Designing a minibinder against an alphaproteobacterial glutathione S-transferase

A tyrosine sits in a loop near the C-terminus of our target, a glutathione S-transferase from Alphaproteobacteria, offering a binder both an aromatic face and a hydroxyl group. We approach it with a helical minibinder of 92 residues. Every structure and outcome here is a computed prediction, untested by experiment.

Target sequence: MILVGQYDSPYTRRVAVSLRLLGFDFEHDTRSVFGDFDSMRTTNPLGRIPSLIVDDGTTLIDSGAILDWLDQQVGPERALLAANGPARQQALQRIALASGTIDKVMGIGYERLVRPERYRWPDWIARCRTQAEGGLAALARLSWPADERLSQPWITTACMMRYVRLAVHDLLPVGRYPTLDAVSDRCEALPAFKETYPADYVVPVTPSEARGL

Starting binder: MEELRRVIREKIRAAARALNRILDREPSEEAERLKRFIERLLSGEDVDLREFRDLIIDFVKAHDVTQEDYEVMRKLVQLIALGKYYGVDMSQ

Backbone model:
């Protein structure tokens, strides 16, 4: 199997972590923000990451669809998402909060990085911040027992937390979301997360962290 | 698409000028290595972002860098990555 995309995308990273936790062998193709956009579209017509090229040459797109396919390959006992019932519904609601938070944070990042200053819409940026804060607060109020089996809500929320810290770190002031800090700390300590840390060209958020390298 | 490439090119140039001003305040071997990297970037060379990361870390270890100045460096890393994605030619 070939995973296409860089780990600085939380959607690529959640697939990579899940592949490692489920014990799949895969090659990593880093055609992401460093790849040619036109080359990316030969794999995914939307020009988006991640894509997973499975062993029969079929290309799967969208991280949620890829992860559903992976869970079907290993069966319900090994799957990272519950197969049915209220546990599945509750897990999907947590994933929806994490995904929605990621999408709003990406919107802020694009406005700050790329949009010409004269075309920036400050009220839209403020709305995206309010929406992202709502998602973070809702996730932070949920129960995350430290002895709970790792599942897709944990993986996706941890990938979200790392992404928000790297992209819009002012949304995560020290100590604001201690339950989400705990989710991130547990997950990032695992080999599957360490081996999929966002791209090796990304500098730390602060000069103090950079000095420690 | 050419308009997007032009905008990205202009943003890279602006961030590179801002970084050069920071480096001019802090003369050192580390600052000169970063200036040479920027010259290569602006000349249209296909530069290595891992090299840039290491040069930034070396500079930060050698100088007291404020968060504000550090954000210029972080922004330039992100802009170069974006320029590579869209095929921006810095020699134009």
């Amino acid at each position: 199997m070939i995973l296409v995309g860089q780990y600085d995308s939380p959607y690529t990273r959640r697939v990579a972590v899940s592949l490692r936790l489920l014990g799949f062998d895969f090659e990593h193709d880093t055609r992401s923000v460093f790849g040619d956009f036109d080359s990316m579209r030969t794999t995914n017509p939307l020009g988006r990451i991640p894509s997973l090229i499975v062993d029969d040459g079929t290309t799967l797109i969208d991280s949620g669809a890829i992860l559903d396919w992976l869970d079907q390959q290993v069966g319900p006992e090994r799957a990272l998402l519950a197969a049915n019932g209220p546990a599945r519904q509750q897990a999907l609601q947590r994933i929806a909060l994490a995904s929605g938070t990621i999408d709003k944070v990406m919107g802020i990042g694009y406005e700050r990085l790329v949009r010409p200053e004269r075309y920036r819409w400050p009220d839209w940026i403020a709305r995206c911040r309010t929406q992202a804060e709502g998602g973070l607060a809702a996730l932070a109020r949920l129960s995350w027992p430290a002895d709970e089996r790792l599942s897709q809500p944990w993986i996706t929320t941890a990938c979200m937390m790392r992404y928000v810290r790297l992209a819009v770190h002012d949304l995560l002031p020290v100590g604001r979301y201690p339950t989400l800090d705990a989710v991130s700390d547990r997950c990032e300590a695992l080999p599957a997360f360490k081996e999929t840390y966002p791209a090796d060209y990304v500098v730390p958020v602060t000069p103090s962290e950079a000095r420690g390298l | 698409m050419e308009e997007l490439r032009r905008v990205i090119r202009e943003k890279i140039r602006a961030a590179a000028r801002a970084l050069n001003r920071i480096l001019d305040r802090e003369p050192s071997e580390e600052a000169e290595r970063l200036k040479r990297f920027i010259e290569r970037l602006l000349s249209g060379e296909d530069v290595d972002l891992r090299e840039f990361r290491d040069l930034i870390i070396d500079f930060v270890k050698a100088h007291d860098v404020t968060q504000e100045d550090y954000e210029v460096m972080r922004k330039l890393v992100q802009l170069i990555a974006l320029g590579k994605y869209y095929g921006v030619d810095m020699s134009q």

That tyrosine is target Y201. The binder's third and fourth helices lie along the stretch from target D200 onward, while its first helix meets the patch around target L113. Each design is compared with the reference, the best binder so far, initially the starting sequence. Substitutions always belong to the binder, and the partners they touch belong to the target.

We begin with K11E/A81R/Y85I. In the first helix, K11 rests against target L113 and V114; in the fourth, A81 meets Y201, and Y85 touches V33 and F37 and hydrogen-bonds to the G47 backbone. The predicted effect on binding is negative. The binder cannot be placed reliably, so no contacts explain the loss.

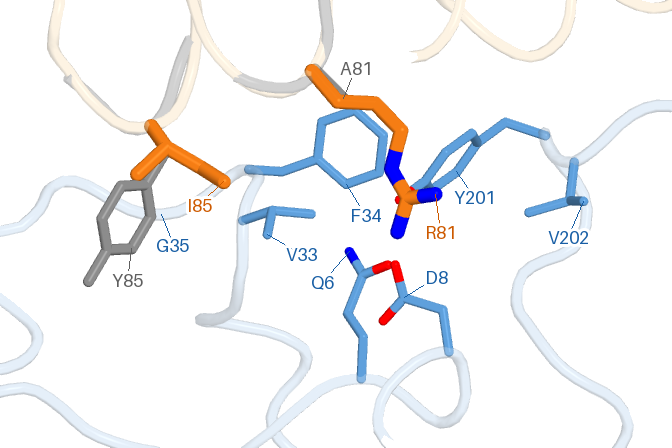
Y85I and A81R overlaid on the reference pose near target V33, F34 and Y201, with old side chains gray, new ones orange and target residues blue. Each close-up shows one of several predicted models, with close polar atoms joined by dashes; the discussion ignores those that don't recur across predictions.

Next, A81H alone enlarges the alanine facing target Y201. If we introduce it, we see tighter predicted binding. The histidine keeps that contact and adds a hydrogen bond to the tyrosine, something a methyl group cannot do and the likely source of the gain. This design becomes the reference.

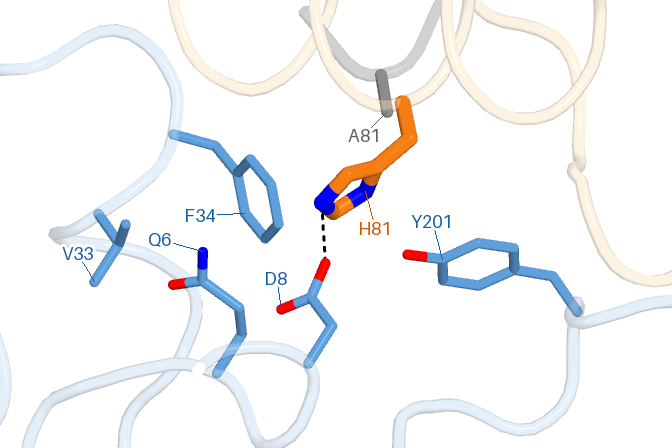
A81H beside target Y201, V33 and F34.

K11N/Q78R changes a lysine that now hydrogen-bonds to the backbone of target L113 and R115, and a fourth-helix glutamine touching L113. The pair appears beneficial to modelled binding and is carried forward. N11 bonds to the L113 and V114 backbone, R78 stays against L113, and H81 loses its bond to Y201. A short, neutral amide may suit this backbone near the positive target R120, but neither substitution is tested alone.

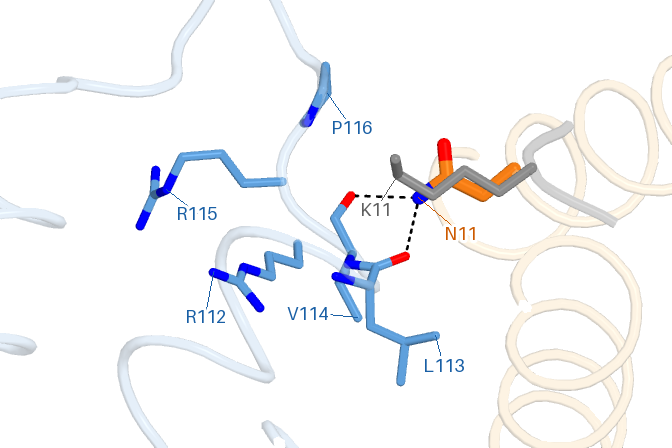
K11N beside target L113, V114 and R115.

In V7T/E71D/Y85R, first-helix V7 touches target V114 and P116, fourth-helix E71 grazes H169, and Y85 lies against S32 and F37. The computed effect on binding is positive, and we keep all three. T7 retains P116, D71 hydrogen-bonds to H169, and R85 bonds to target Q6 and forms salt bridges with target D8 and D200. Binder R50 gives up its own bridge to D200, but together the new polar pairings probably outweigh that loss.

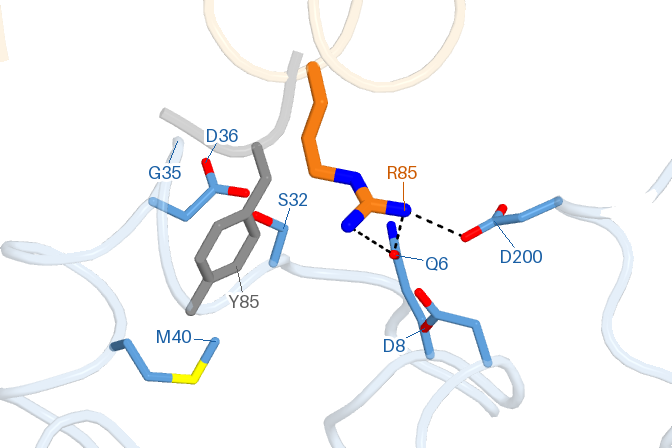
Y85R among target Q6, D8, S32 and D200.

E10Q/R53G/H81N/Y86M spans three helices. E10 has no lasting partner, R53 hydrogen-bonds to the target V202 backbone, H81 now bonds to D200, and Y86 covers F34 and G35. With these substitutions we see tighter predicted binding, giving a new reference. Q10 remains free, G53 makes only faint contact, and N81 and M86 keep their predecessors' partners. Elsewhere, binder V77 gains target V202, L82 gains F34, and R85 reaches the T30 backbone. The fourth helix may be settling more closely, though no single change can take the credit.

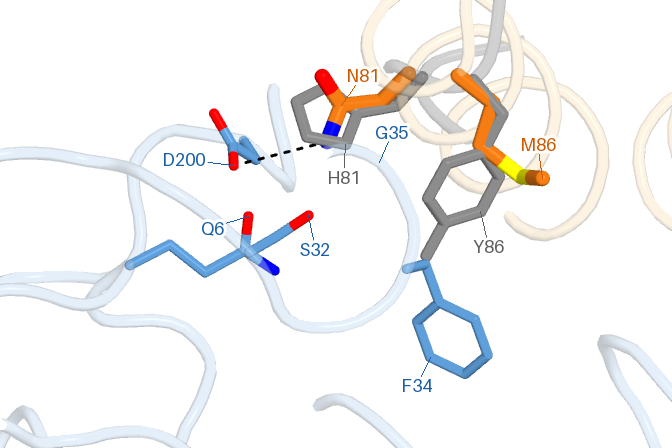
Y86M and H81N near target F34, G35 and D200.

M1L/Q67L/R85S alters the N-terminal methionine, which skims target F34 and F37, and both ends of the fourth helix. Q67 hydrogen-bonds to the target V205 backbone, while R85 engages Q6, T30 and D200. The set appears strongly detrimental to predicted binding and is dropped. All three replacements make only glancing contact. Leucine's side chain cannot hydrogen-bond, and serine lacks arginine's reach and charge, so lost polar anchors are a plausible cause.

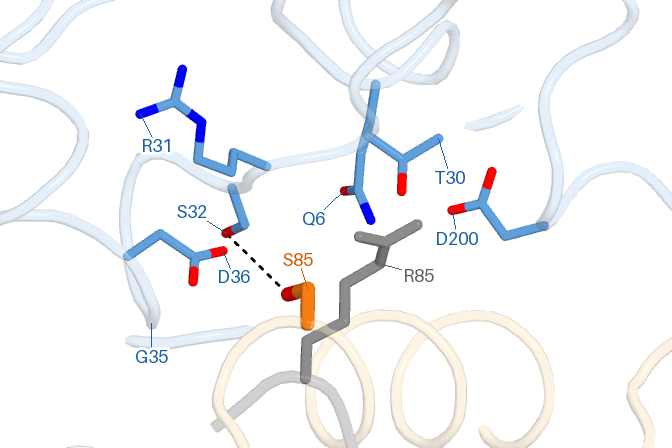
R85S near target Q6, T30 and D200.

In H63Y/Q67F/R74F/K75Q, loop residue H63 brushes target R211, while Q67, R74 and K75 of the fourth helix bond to the backbone of target V205, L166 and R112, respectively. The predicted effect on binding is strongly negative, so the reference stands. Y63 finds no stable partner, and the others keep surface contact without those hydrogen bonds. F74 spreads across L166, Y201 and V203 through V205, suggesting that broad nonpolar contact does not make up for the lost bonds.

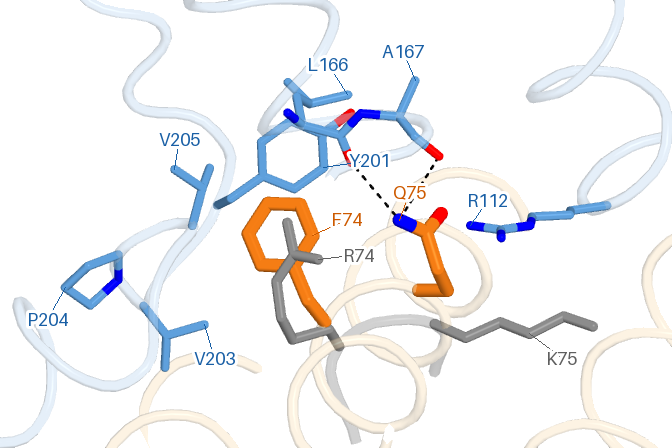
R74F and K75Q near target R112, L166, Y201 and V205.

I57W/V60D takes us to the third helix, where I57 lightly meets target V203 and A210, and V60 nestles against P207, A210 and R211. Introducing the pair gives much looser predicted binding, and we discard it. No dependable pose emerges. Burying a carboxylate against proline and alanine could be costly, as could tryptophan's bulk, but both ideas are conjecture.

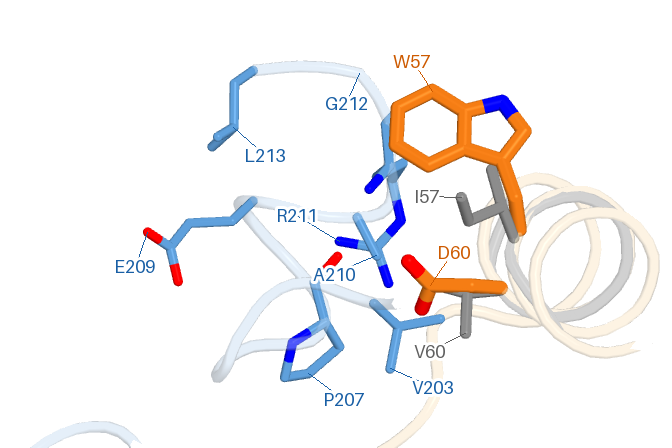
V60D and I57W overlaid on the reference pose near target P207, A210 and R211.

I56E/Q67R replaces a third-helix isoleucine resting on target V203 and the glutamine that sits against H169 and T206 while bonding to V205. This appears highly detrimental to computed binding and is not kept. The binder's placement is too uncertain to read contacts, though either new charge might fit poorly where a neutral side chain sits in the reference.

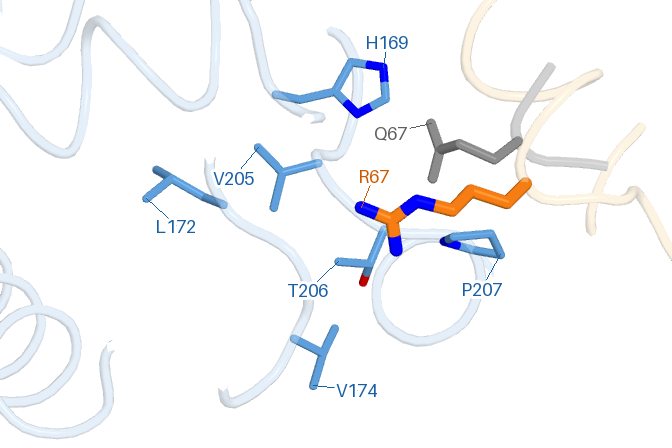
Q67R near target H169, V205 and T206.

T7W/Y70N/R74V/R85N includes Y70, a fourth-helix tyrosine lying along target V203 through P207 and A210 and hydrogen-bonding to the P204 backbone. T7 touches P116, R74 bonds to L166, and R85 pairs with D200. The modelled effect on binding is strongly negative, leaving the reference unchanged. Without a trustworthy pose, we can only suspect that shortening three large interface residues removes too much support.

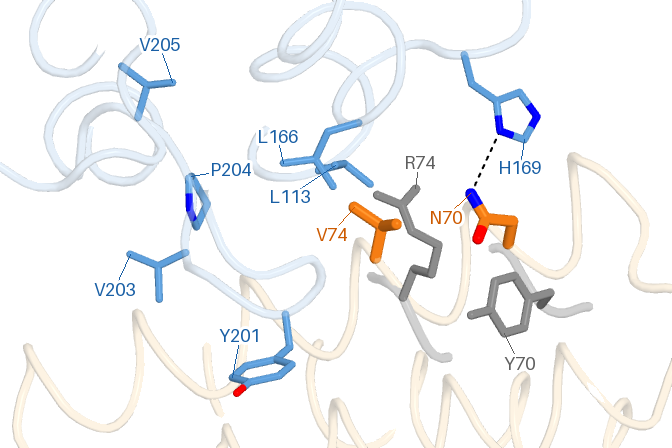
Y70N and R74V near target L166, V203, P204 and V205.

Y70W changes only that tyrosine, stretched along the target loop around P204. If we introduce it, we see looser predicted binding, so tyrosine stays. Tryptophan bonds to the backbone of both P204 and V205 but no longer nests against them, and binder V77, N81 and R85 lose contacts farther along. The larger ring probably shifts the helix enough to outweigh the added hydrogen bond.

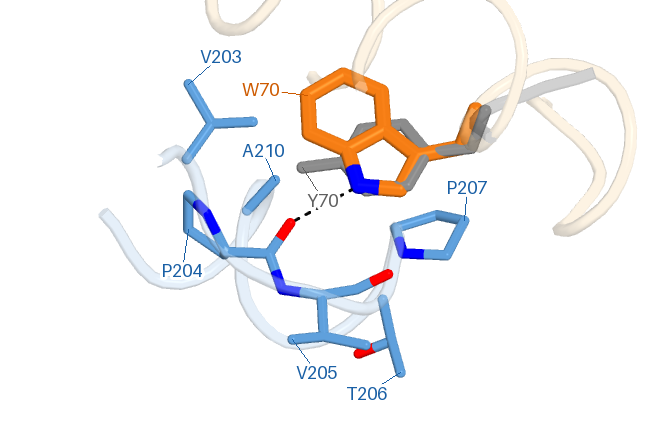
Y70W along target V203 through P207 and A210.

In V60W/H63Y/Q67H, V60 fits against target P207, A210 and R211, H63 just reaches R211, and Q67 bonds to V205. The combination appears very detrimental to predicted binding and is set aside. The complex is too uncertain to show why, although crowding at position 60 is one possibility.

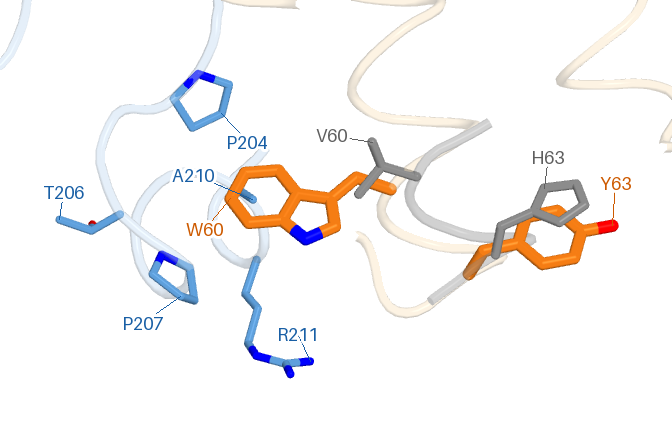
V60W and H63Y near target P207, A210 and R211.

I57L/D71T/R74F changes the isoleucine skimming target V203 and A210, the aspartate bonded to H169, and the arginine bonded to L166. Its computed effect on binding is strongly negative, and the reference holds. L57 and F74 gain nonpolar contacts, but the hydrogen bonds at 71 and 74 vanish, and binder V60 loses A210 and R211. Both designs containing R74F fare badly, which suggests that the arginine matters without isolating its role.

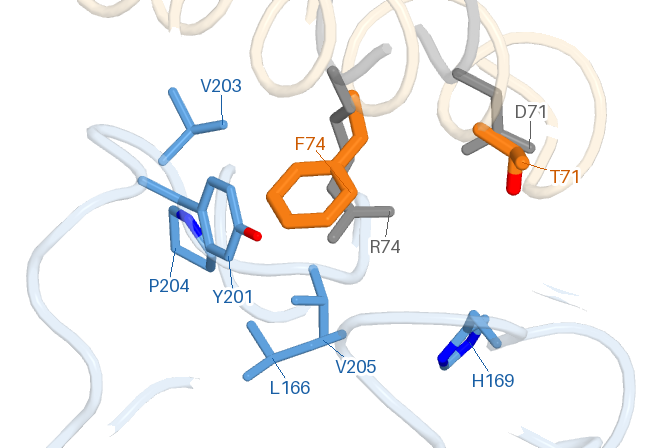
R74F and D71T near target L166, H169 and Y201.

In I8M/K75Y, first-helix I8 grazes target V114, while K75 bonds to the R112 backbone, touches L113 and sits near the similarly charged R120. Introducing the pair leaves predicted binding about steady, so we keep the reference. M8 stays peripheral, and Y75 preserves the backbone bond while leaning on R112 and L113. Position 75 seems tolerant here, and removing its charge brings no evident gain.

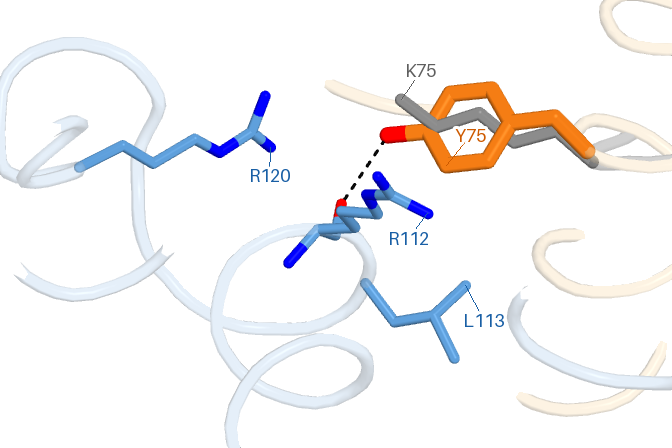
K75Y beside target R112, L113 and R120.

I8F/D71N/K75R/R78K revisits I8 near target V114, D71 at H169 and K75 at R112, and adds R78, which lies against L113, A167 and Y201. The set appears strongly detrimental to modelled binding and is dropped. F8 meets V114, R75 keeps its backbone bond, and K78 gains bonds to the L166 and A167 backbone, but N71 nearly loses H169. That lost pairing may matter, as it may with D71T, though the contacts do not clearly explain so large a drop.

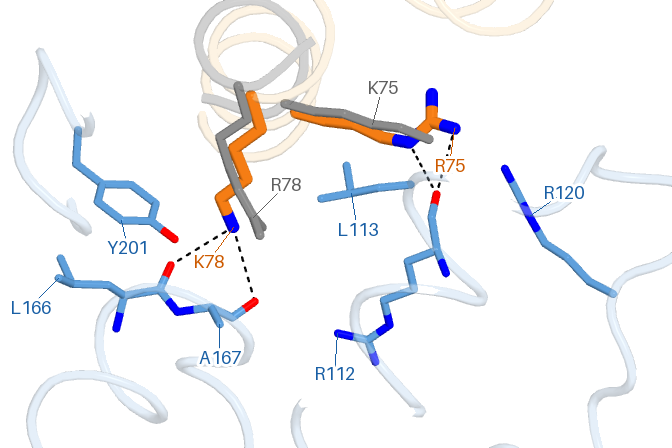
R78K and K75R near target R112, L113, A167 and Y201.

Q67D/R78A/R85I replaces the glutamine bonded to target V205, the arginine spanning L113 to Y201, and the arginine paired with D200. The predicted effect on binding is strongly negative, and none is retained. D67 touches only P207, A78 only L113, and I85 only F34, while binder D71 and K75 also lose their hydrogen bonds. The polar network seems to weaken along the whole helix.

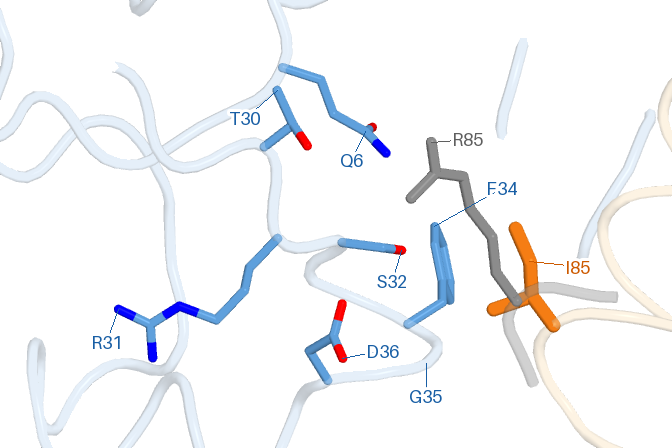
R85I near target Q6, T30 and F34.

In L49R/Y70M/V77L, third-helix L49 brushes target V202, Y70 lines the loop around P204, and fourth-helix V77 rests on V202. If we introduce these changes, we see much looser predicted binding. R49 remains marginal and L77 adds V203, but M70 holds only T206 and P207, with no bond to P204. Losing the tyrosine's ring and hydroxyl is a likely cause, in keeping with the sensitivity seen for Y70W.

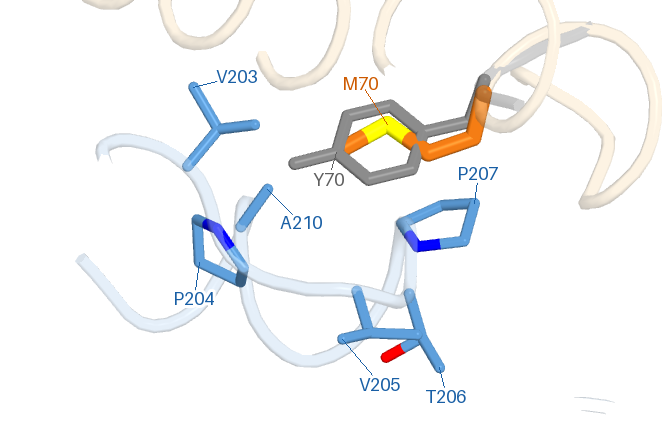
Y70M along target V203 through P207 and A210.

The best design overall is therefore the fifth, carrying V7T/E10Q/K11N/R53G/E71D/Q78R/A81N/Y85R/Y86M. It is predicted to bind far better than the start, with a confidently modelled interface.

Final binder: MEELRRTIRQNIRAAARALNRILDREPSEEAERLKRFIERLLSGEDVDLREFGDLIIDFVKAHDVTQEDYDVMRKLVRLINLGKRMGVDMSQ

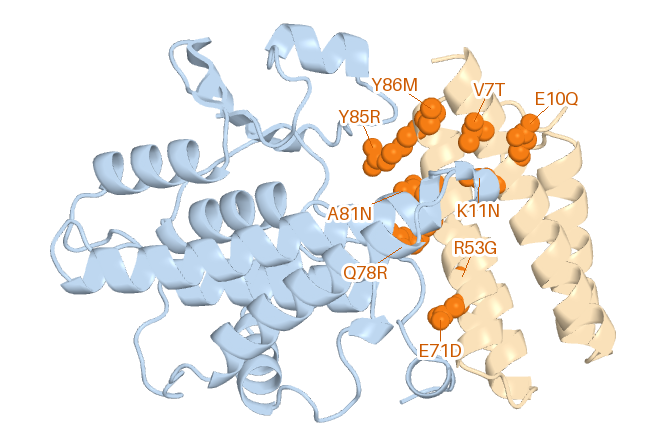
The final complex, with the target pale blue, the binder pale orange and side chains that differ from the start as orange spheres.

Against this target, the predictions favor a fourth helix that combines a close-fitting tyrosine at 70 with well-placed polar side chains. Binder Q67, Y70, R74 and K75 hydrogen-bond to the target backbone, D71 pairs with target H169, and N81 and a long, positive R85 engage target D200. Binder R78 spans target L113 and Y201, and in the first helix a neutral N11 bonds to the L113 backbone. Modest nonpolar residues complete the fit: I56, V60 and V77 along the target's C-terminal stretch, and L82 and M86 against target F34.

The predictions disfavor replacing Y70, even with a larger aromatic, and trading the hydrogen bonds at 67, 71, 74 or 85 for nonpolar contact. They also argue against acidic residues at 56 or 60 and bulk at 60. Apart from Y70, these cautions rest on combined substitutions, so they say most about the overall pattern: keep the polar anchors paired and the nonpolar side chains small enough to fit.